Mutations in a minibinder designed against Ribonuclease VapC

The target is Ribonuclease VapC: MKYLLDTNICVYWRKGNDHIEQKILSGGIDNILVSFITASELYYGAYKSERVDENLAMIRNLIDHINVIESDDAISEAFGKLKASLEKAGMIIDDADLFIAACALVHGLTVVTNNTKHFKRIEDLKLDNWI

The starting binder is: GYEPFVREFAKSFKELLKEVRADKSLSDAEKKYRIFRGYFERSVQADYDLVQDLKAKGVSQEEIDRQAKEARKEMLAFYKAQ

Here is the predicted structure of the unmutated complex.
């Protein structure tokens, strides 16, 4: 329940990236989560691929093991508050990234991404980059 | 059904468990991660093989999805019980 991985990190992990595997080993496999946004993006990648059945088997088995943070009312409220606050500050961040941030803030998770630039603008958000 | 695929998963995974647990060169964290990876690779293969077998038999996609989901639940439960 410590690390919320984005889609790119999941892809690198699935492909056997040594640095990602070492980070997961040191942080503990039981502490790895994904949001419903990341799960959706992984399914999209599978269905658009040339090897749909193979990629679906990989994603379904990953999702069954790793806890997926689903949306709920607390996450919806956190998303709305975050978006309004950032707009007042003149900052534009994609809705997908805002949902990931909302999940992490509600559940006290560290977002793991190779694109920390957008997330850095969000107060109290814990970030790491495993690339 | 899916039961033969889950049995093959369990047999193969038990062999992995024996090998990993006997390896004195691995830390507890390394053993835990290798056991997870071994489960994941084997469950993915069993899932894929089951789906291909049911497709070859003309089973509807809805029933394929149902059986594959049950197989994944059993494989995950087996892994967690170890």
């Amino acid at each position: 329940m410590k690390y919320l991985l984005d889609t790119n990190i999941c892809v690198y992990w699935r492909k056997g990236n040594d640095h990602i595997e070492q980070k997961i080993l040191s942080g503990g496999i039981d502490n790895i989560l994904v949001s419903f946004i990341t799960a959706s993006e992984l399914y999209y990648g599978a269905y658009k691929s040339e090897r749909v059945d193979e990629n679906l088997a990989m994603i379904r088995n990953l999702i069954d093991h790793i806890n997926v943070i689903e949306s709920d009312d607390a996450i919806s409220e956190a998303f709305g508050k975050l978006k309004a606050s950032l707009e007042k500050a003149g900052m534009i961040i994609d809705d997908a990234d805002l949902f990931i941030a909302a999940c992490a803030l509600v559940h006290g998770l560290t977002v793991v991404t190779n694109n920390t630039k957008h997330f850095k603008r969000i107060e109290d958000l814990k970030l790491d980059n495993w690339i | 059904g899916y039961e033969p695929f889950v049995r093959e998963f369990a047999k193969s995974f038990k062999e992995l468990l024996k090998e990993v647990r006997a390896d004195k060169s691995l830390s507890d964290a390394e053993k835990k991660y290798r056991i997870f990876r071994g489960y994941f690779e084997r469950s993915v293969q069993a899932d894929y093989d089951l789906v291909q077998d049911l497709k070859a038999k003309g089973v509807s996609q809805e029933e394929i999805d149902r059986q594959a989901k049950e197989a994944r639940k059993e494989m995950l439960a087996f892994y967690k019980a170890q």

Every structure and effect described here comes from computational prediction, not from measurement.

Trial 1 makes V44T in the binder's second helix and gives a large predicted loss. Valine lies against target A57, M58 and N61, whereas threonine keeps only the first two. A hydroxyl in place of a methyl may fit this site poorly in the starting pose.

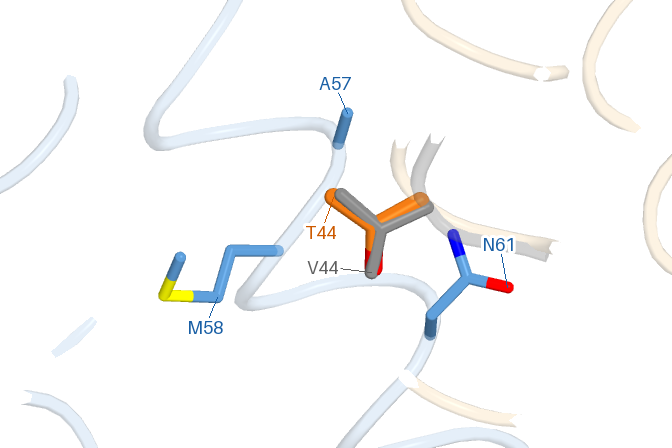
V44T beside target A57, M58 and N61, with the old side chain gray, the new one orange and target residues blue. These views use one predicted model apiece and draw its polar contacts as dashes; the text goes by what most predictions agree on, which may be fewer bonds.

Trial 2 applies E30F+Y33H+D47N to the starting design, and predicted affinity falls sharply. Originally, binder E30 touches target L25, binder Y33 hydrogen-bonds to target W13, and binder D47 hydrogen-bonds to target N61. The variant cannot be placed reliably, so its contacts are unknown and no single mutation can be blamed.

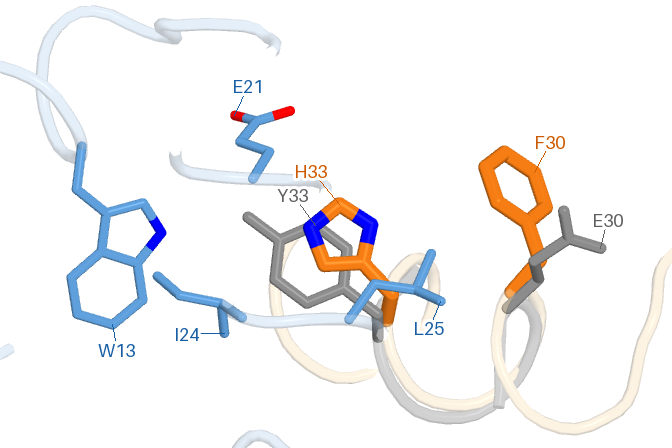
Y33H and E30F laid onto the earlier pose, near target W13, E21, I24 and L25.

In trial 3, K32E leaves predicted affinity about the same. Lysine forms a salt bridge with target D30, while glutamate finds no lasting partner, which suggests that this bridge contributes little. The starting design remains the running best.

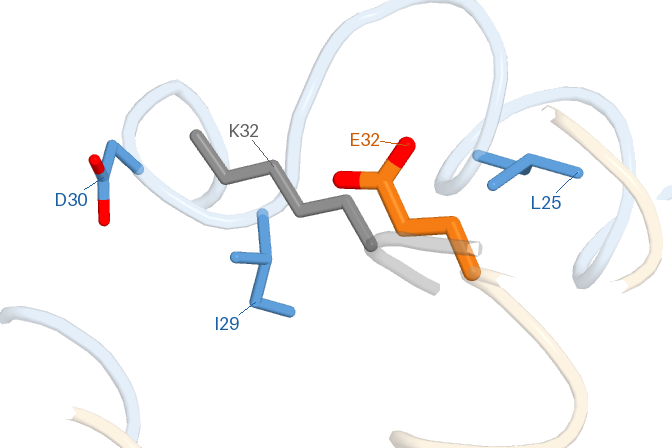
K32E with target L25, I29 and D30.

Trial 4 combines F13L+Y33R+V44T for a predicted gain, and all three are carried forward. The binder shifts on the target. Its R33 gives up tyrosine's hydrogen bond to target W13, forms salt bridges with target D18 and E21, and lies along Q22 and L25. Binder T44 now hydrogen-bonds to target N61, while position 13, in the first helix, has no steady contact before or after. Arginine's match to the acidic patch plausibly helps, and the shift may accommodate a threonine that was costly alone, but neither effect is isolated.

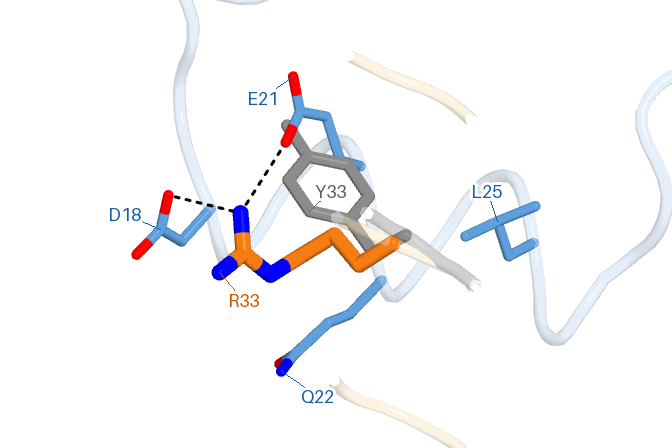
Y33R near target D18, E21, Q22 and L25, with the old binder laid onto the new pose.

With K55Q+R72E in trial 5, the modelled interaction gets much weaker. Binder K55 loses its salt bridge to target D53, and R72, in the binder's third helix, loses its bridge to target D64. The new glutamate hydrogen-bonds to target N61 but brings negative charge close to D64. Lost attraction and added repulsion may both contribute.

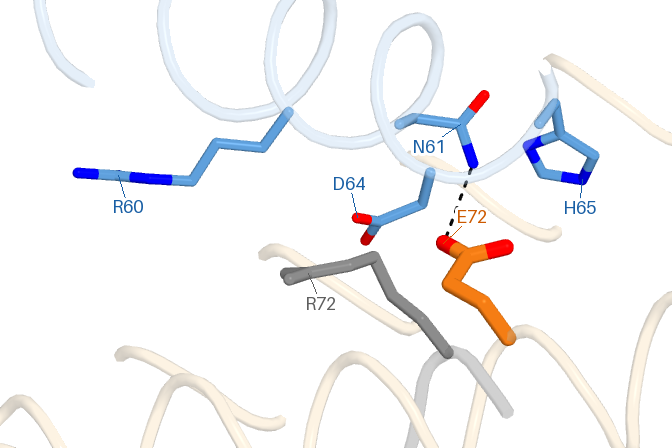
R72E among target R60, N61, D64 and H65.

Trial 6, F36Y, is predicted to destabilize the complex greatly. Phenylalanine nestles among target W13, E21, I24, L25 and I29. Tyrosine retains only W13 and L25 from that set, and reaches H65. This largely nonpolar site probably has little room or bonding opportunity for the added hydroxyl.

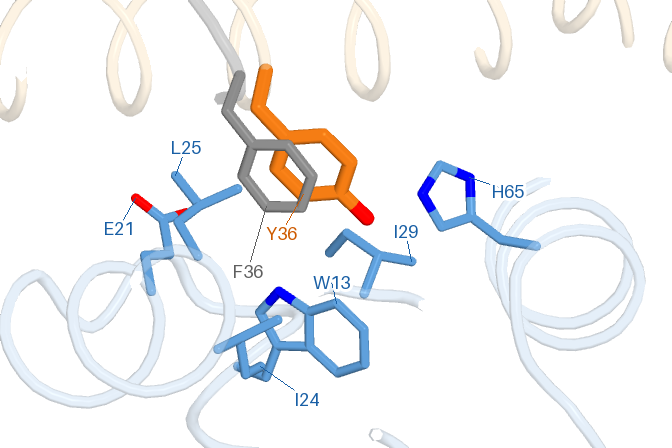
F36Y among target W13, E21, I24, L25, I29 and H65.

Trial 7 introduces R37I+F40S+D65W, with a large predicted loss. In the running best, R37 forms salt bridges with target D18 and E21 and hydrogen-bonds to the backbone of G16. Binder F40 rests on target N61, and binder D65 only grazes target R60. No dependable pose emerges for the variant, but losing a paired charge and an aromatic ring could each be costly.

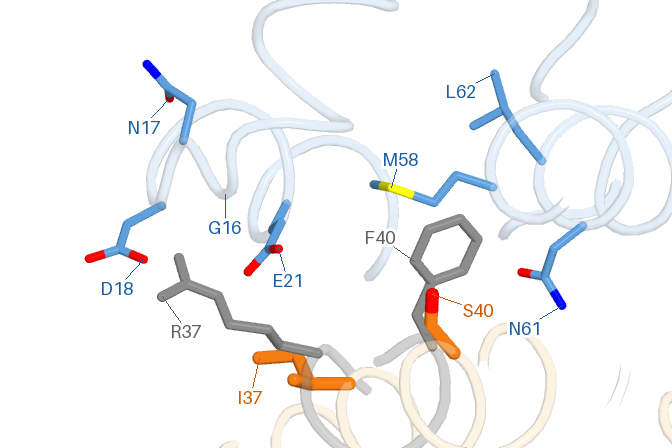
R37I and F40S with target G16, D18, E21, M58, N61 and L62.

In trial 8, R33A+R37W+Q52N makes predicted affinity fall steeply. Both arginines facing target D18 and E21 disappear, and the side chain that hydrogen-bonds to target D53 is shortened. The new arrangement is uncertain, so the unpaired acidic patch is only a likely cause.

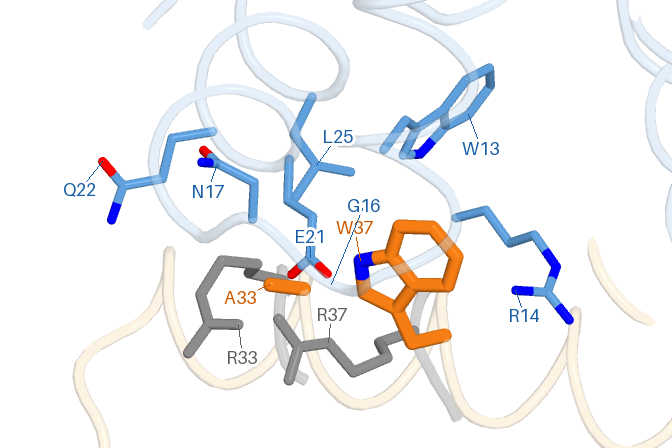
R37W and R33A near target W13, G16, E21, Q22 and L25.

Trial 9 pairs F36I+F40Y, and the modelled interaction is far weaker. A branched side chain replaces the ring beside target W13 and L25, and the ring on target N61 acquires a hydroxyl. Either could spoil the fit, but there is no trustworthy pose to show how.

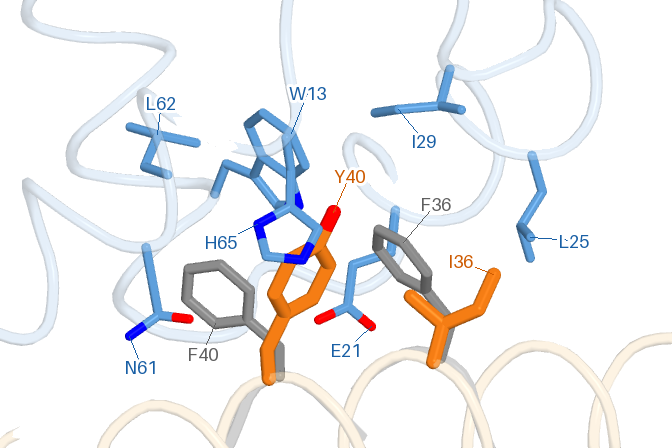
F40Y and F36I with target W13, L25, I29, N61, L62 and H65.

Trial 10, Y39Q, is predicted to stabilize the complex and joins the running best. Glutamine keeps tyrosine's hydrogen bond to target H65 without the ring's packing. Binder F36 now reaches H65 and leaves target I29, binder F40 gains target M58, and binder K32 hydrogen-bonds to the backbone of target L25. The slimmer side chain may let its neighbours settle more favorably.

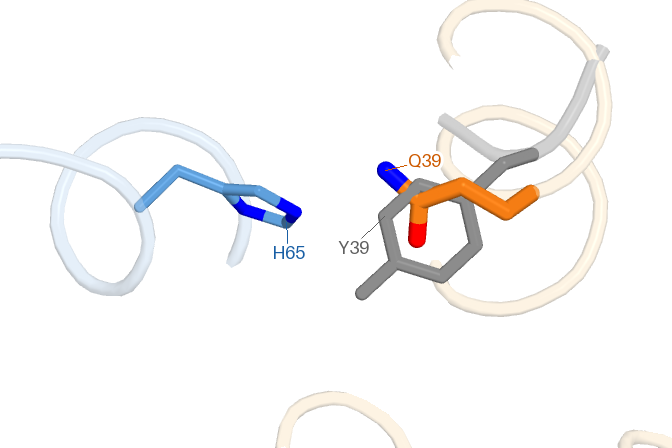
Y39Q beside target H65.

Trial 11 makes K32R+F40A+D65N, and predicted affinity falls. Binder F40 covers target M58, N61 and L62, whereas alanine scarcely reaches N61. Binder position 32 loses its hydrogen bond to target L25, and position 65 still only brushes target R60. The missing ring is the likeliest cause.

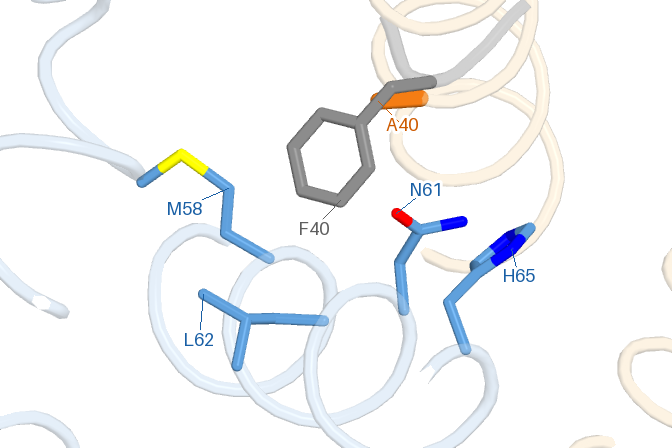
F40A facing target M58, N61, L62 and H65.

Trial 12 takes K32R alone, with essentially no predicted change, and it is not kept. The hydrogen bond to the backbone of target L25 again disappears, so it seems dispensable. This points further toward F40A in the preceding trial, although D65N has not been separated from it.

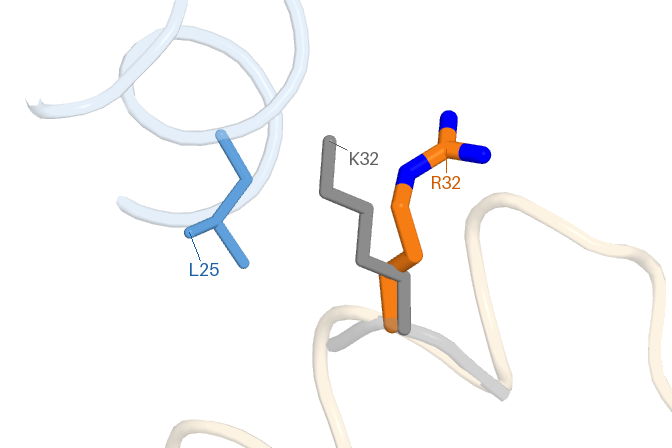
K32R beside target L25.

In trial 13, F36R brings a large predicted loss. Arginine forms a salt bridge with target E21 but gives up the ring's packing against W13, E21, L25 and H65. Binder R33 also loses its bridge to target D18. A charge pair apparently cannot replace nonpolar packing here.

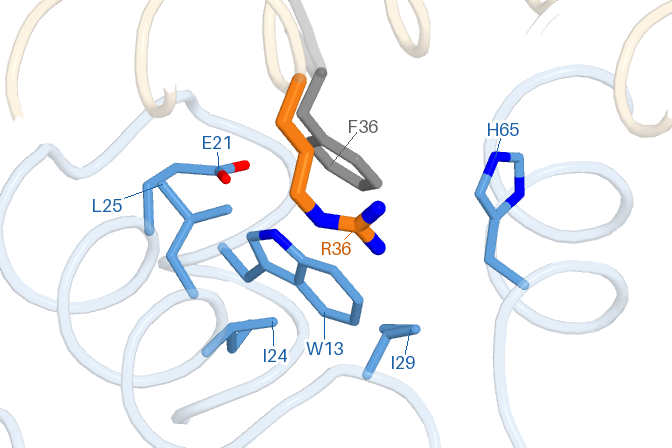
F36R among target W13, E21, I24, L25, I29 and H65.

Trial 14 places K24P in a binder loop, and the modelled interaction is about as strong as before. Neither residue makes lasting contact with the target, and binder K32 loses its hydrogen bond to target L25 without evident cost. The running best is unchanged.

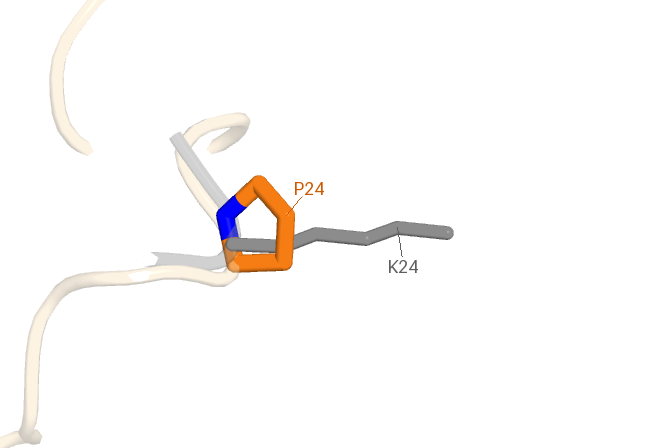
K24P, with no target residue close enough to draw.

With S43T+D47N in trial 15, predicted affinity rises, and both mutations are kept. Binder position 43 trades a hydrogen bond to target N61 for packing against it, and position 47 loses contact with target A57. Binder F36 regains target I29, and binder F40 adds target H65. Threonine's extra methyl may improve the fit, or removing a charge may suit a target helix bearing D53 and E54, but the two contributions cannot be separated.

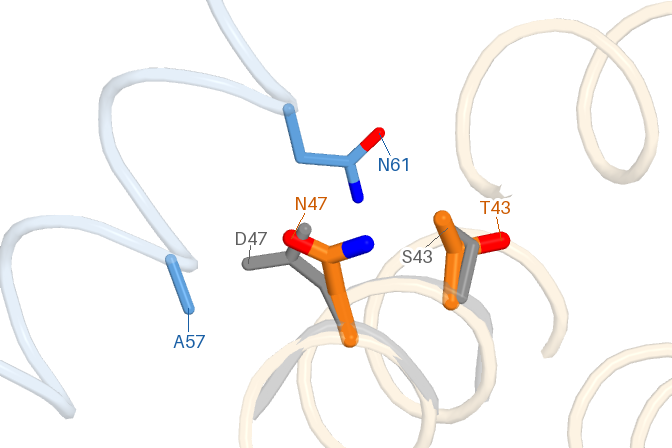
S43T and D47N beside target A57 and N61.

Trial 16, Q39R, is predicted to destabilize the complex severely. Arginine lies against target H65 without glutamine's hydrogen bond, and binder F36 loses its own contact with H65. Since tyrosine and glutamine both make that bond, its loss is a plausible cause.

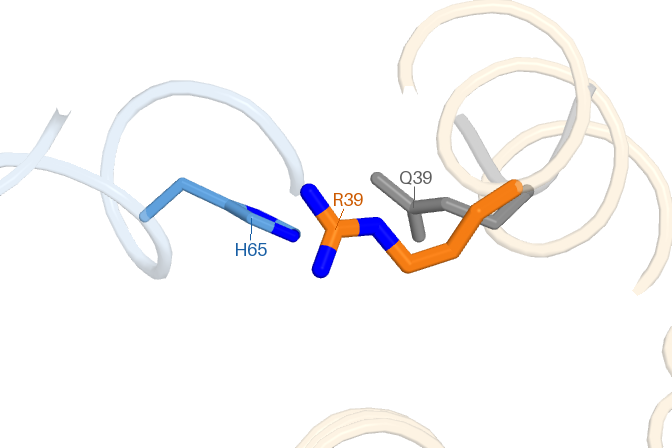
Q39R beside target H65.

The best design overall carries F13L+Y33R+Y39Q+S43T+V44T+D47N and shows a large predicted gain over the start: GYEPFVREFAKSLKELLKEVRADKSLSDAEKKRRIFRGQFERTTQANYDLVQDLKAKGVSQEEIDRQAKEARKEMLAFYKAQ

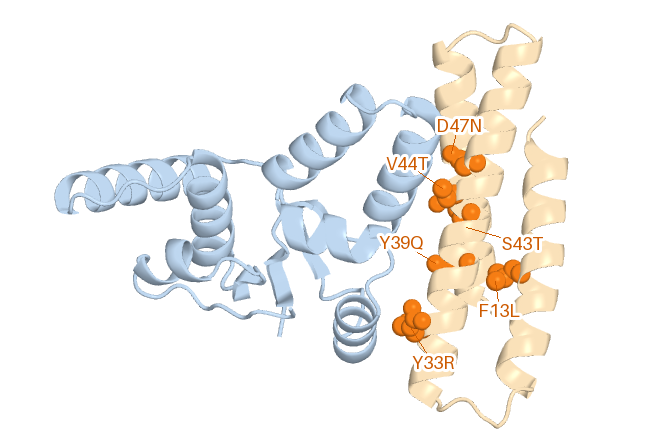
The final complex, with the target pale blue, the binder pale orange and side chains that differ from the start as orange spheres.

Against this target, the predictions favor a binder whose second helix presents a nonpolar centre flanked by positive charges. Binder position 36 prefers phenylalanine against target W13, L25 and I29, with tyrosine and arginine both to be avoided. Phenylalanine also appears to suit binder position 40, over target M58, N61, L62 and H65, though that evidence comes only from combined mutations. The same caution applies to the charges: binder R33 and R37 face the patch formed by target D18 and E21, while binder K55 and the third helix's R72 pair with target D53 and D64. Removing or reversing these charges accompanies large predicted losses.

Among the polar positions, the predictions favor glutamine at binder position 39, hydrogen-bonded to target H65, over tyrosine and especially arginine. Binder T43, against target N61, is favored together with binder N47. Binder T44 depends on context, being costly alone but accommodated alongside F13L+Y33R. Binder positions 24 and 32 tolerate the substitutions tried and appear to carry little of the modelled interaction.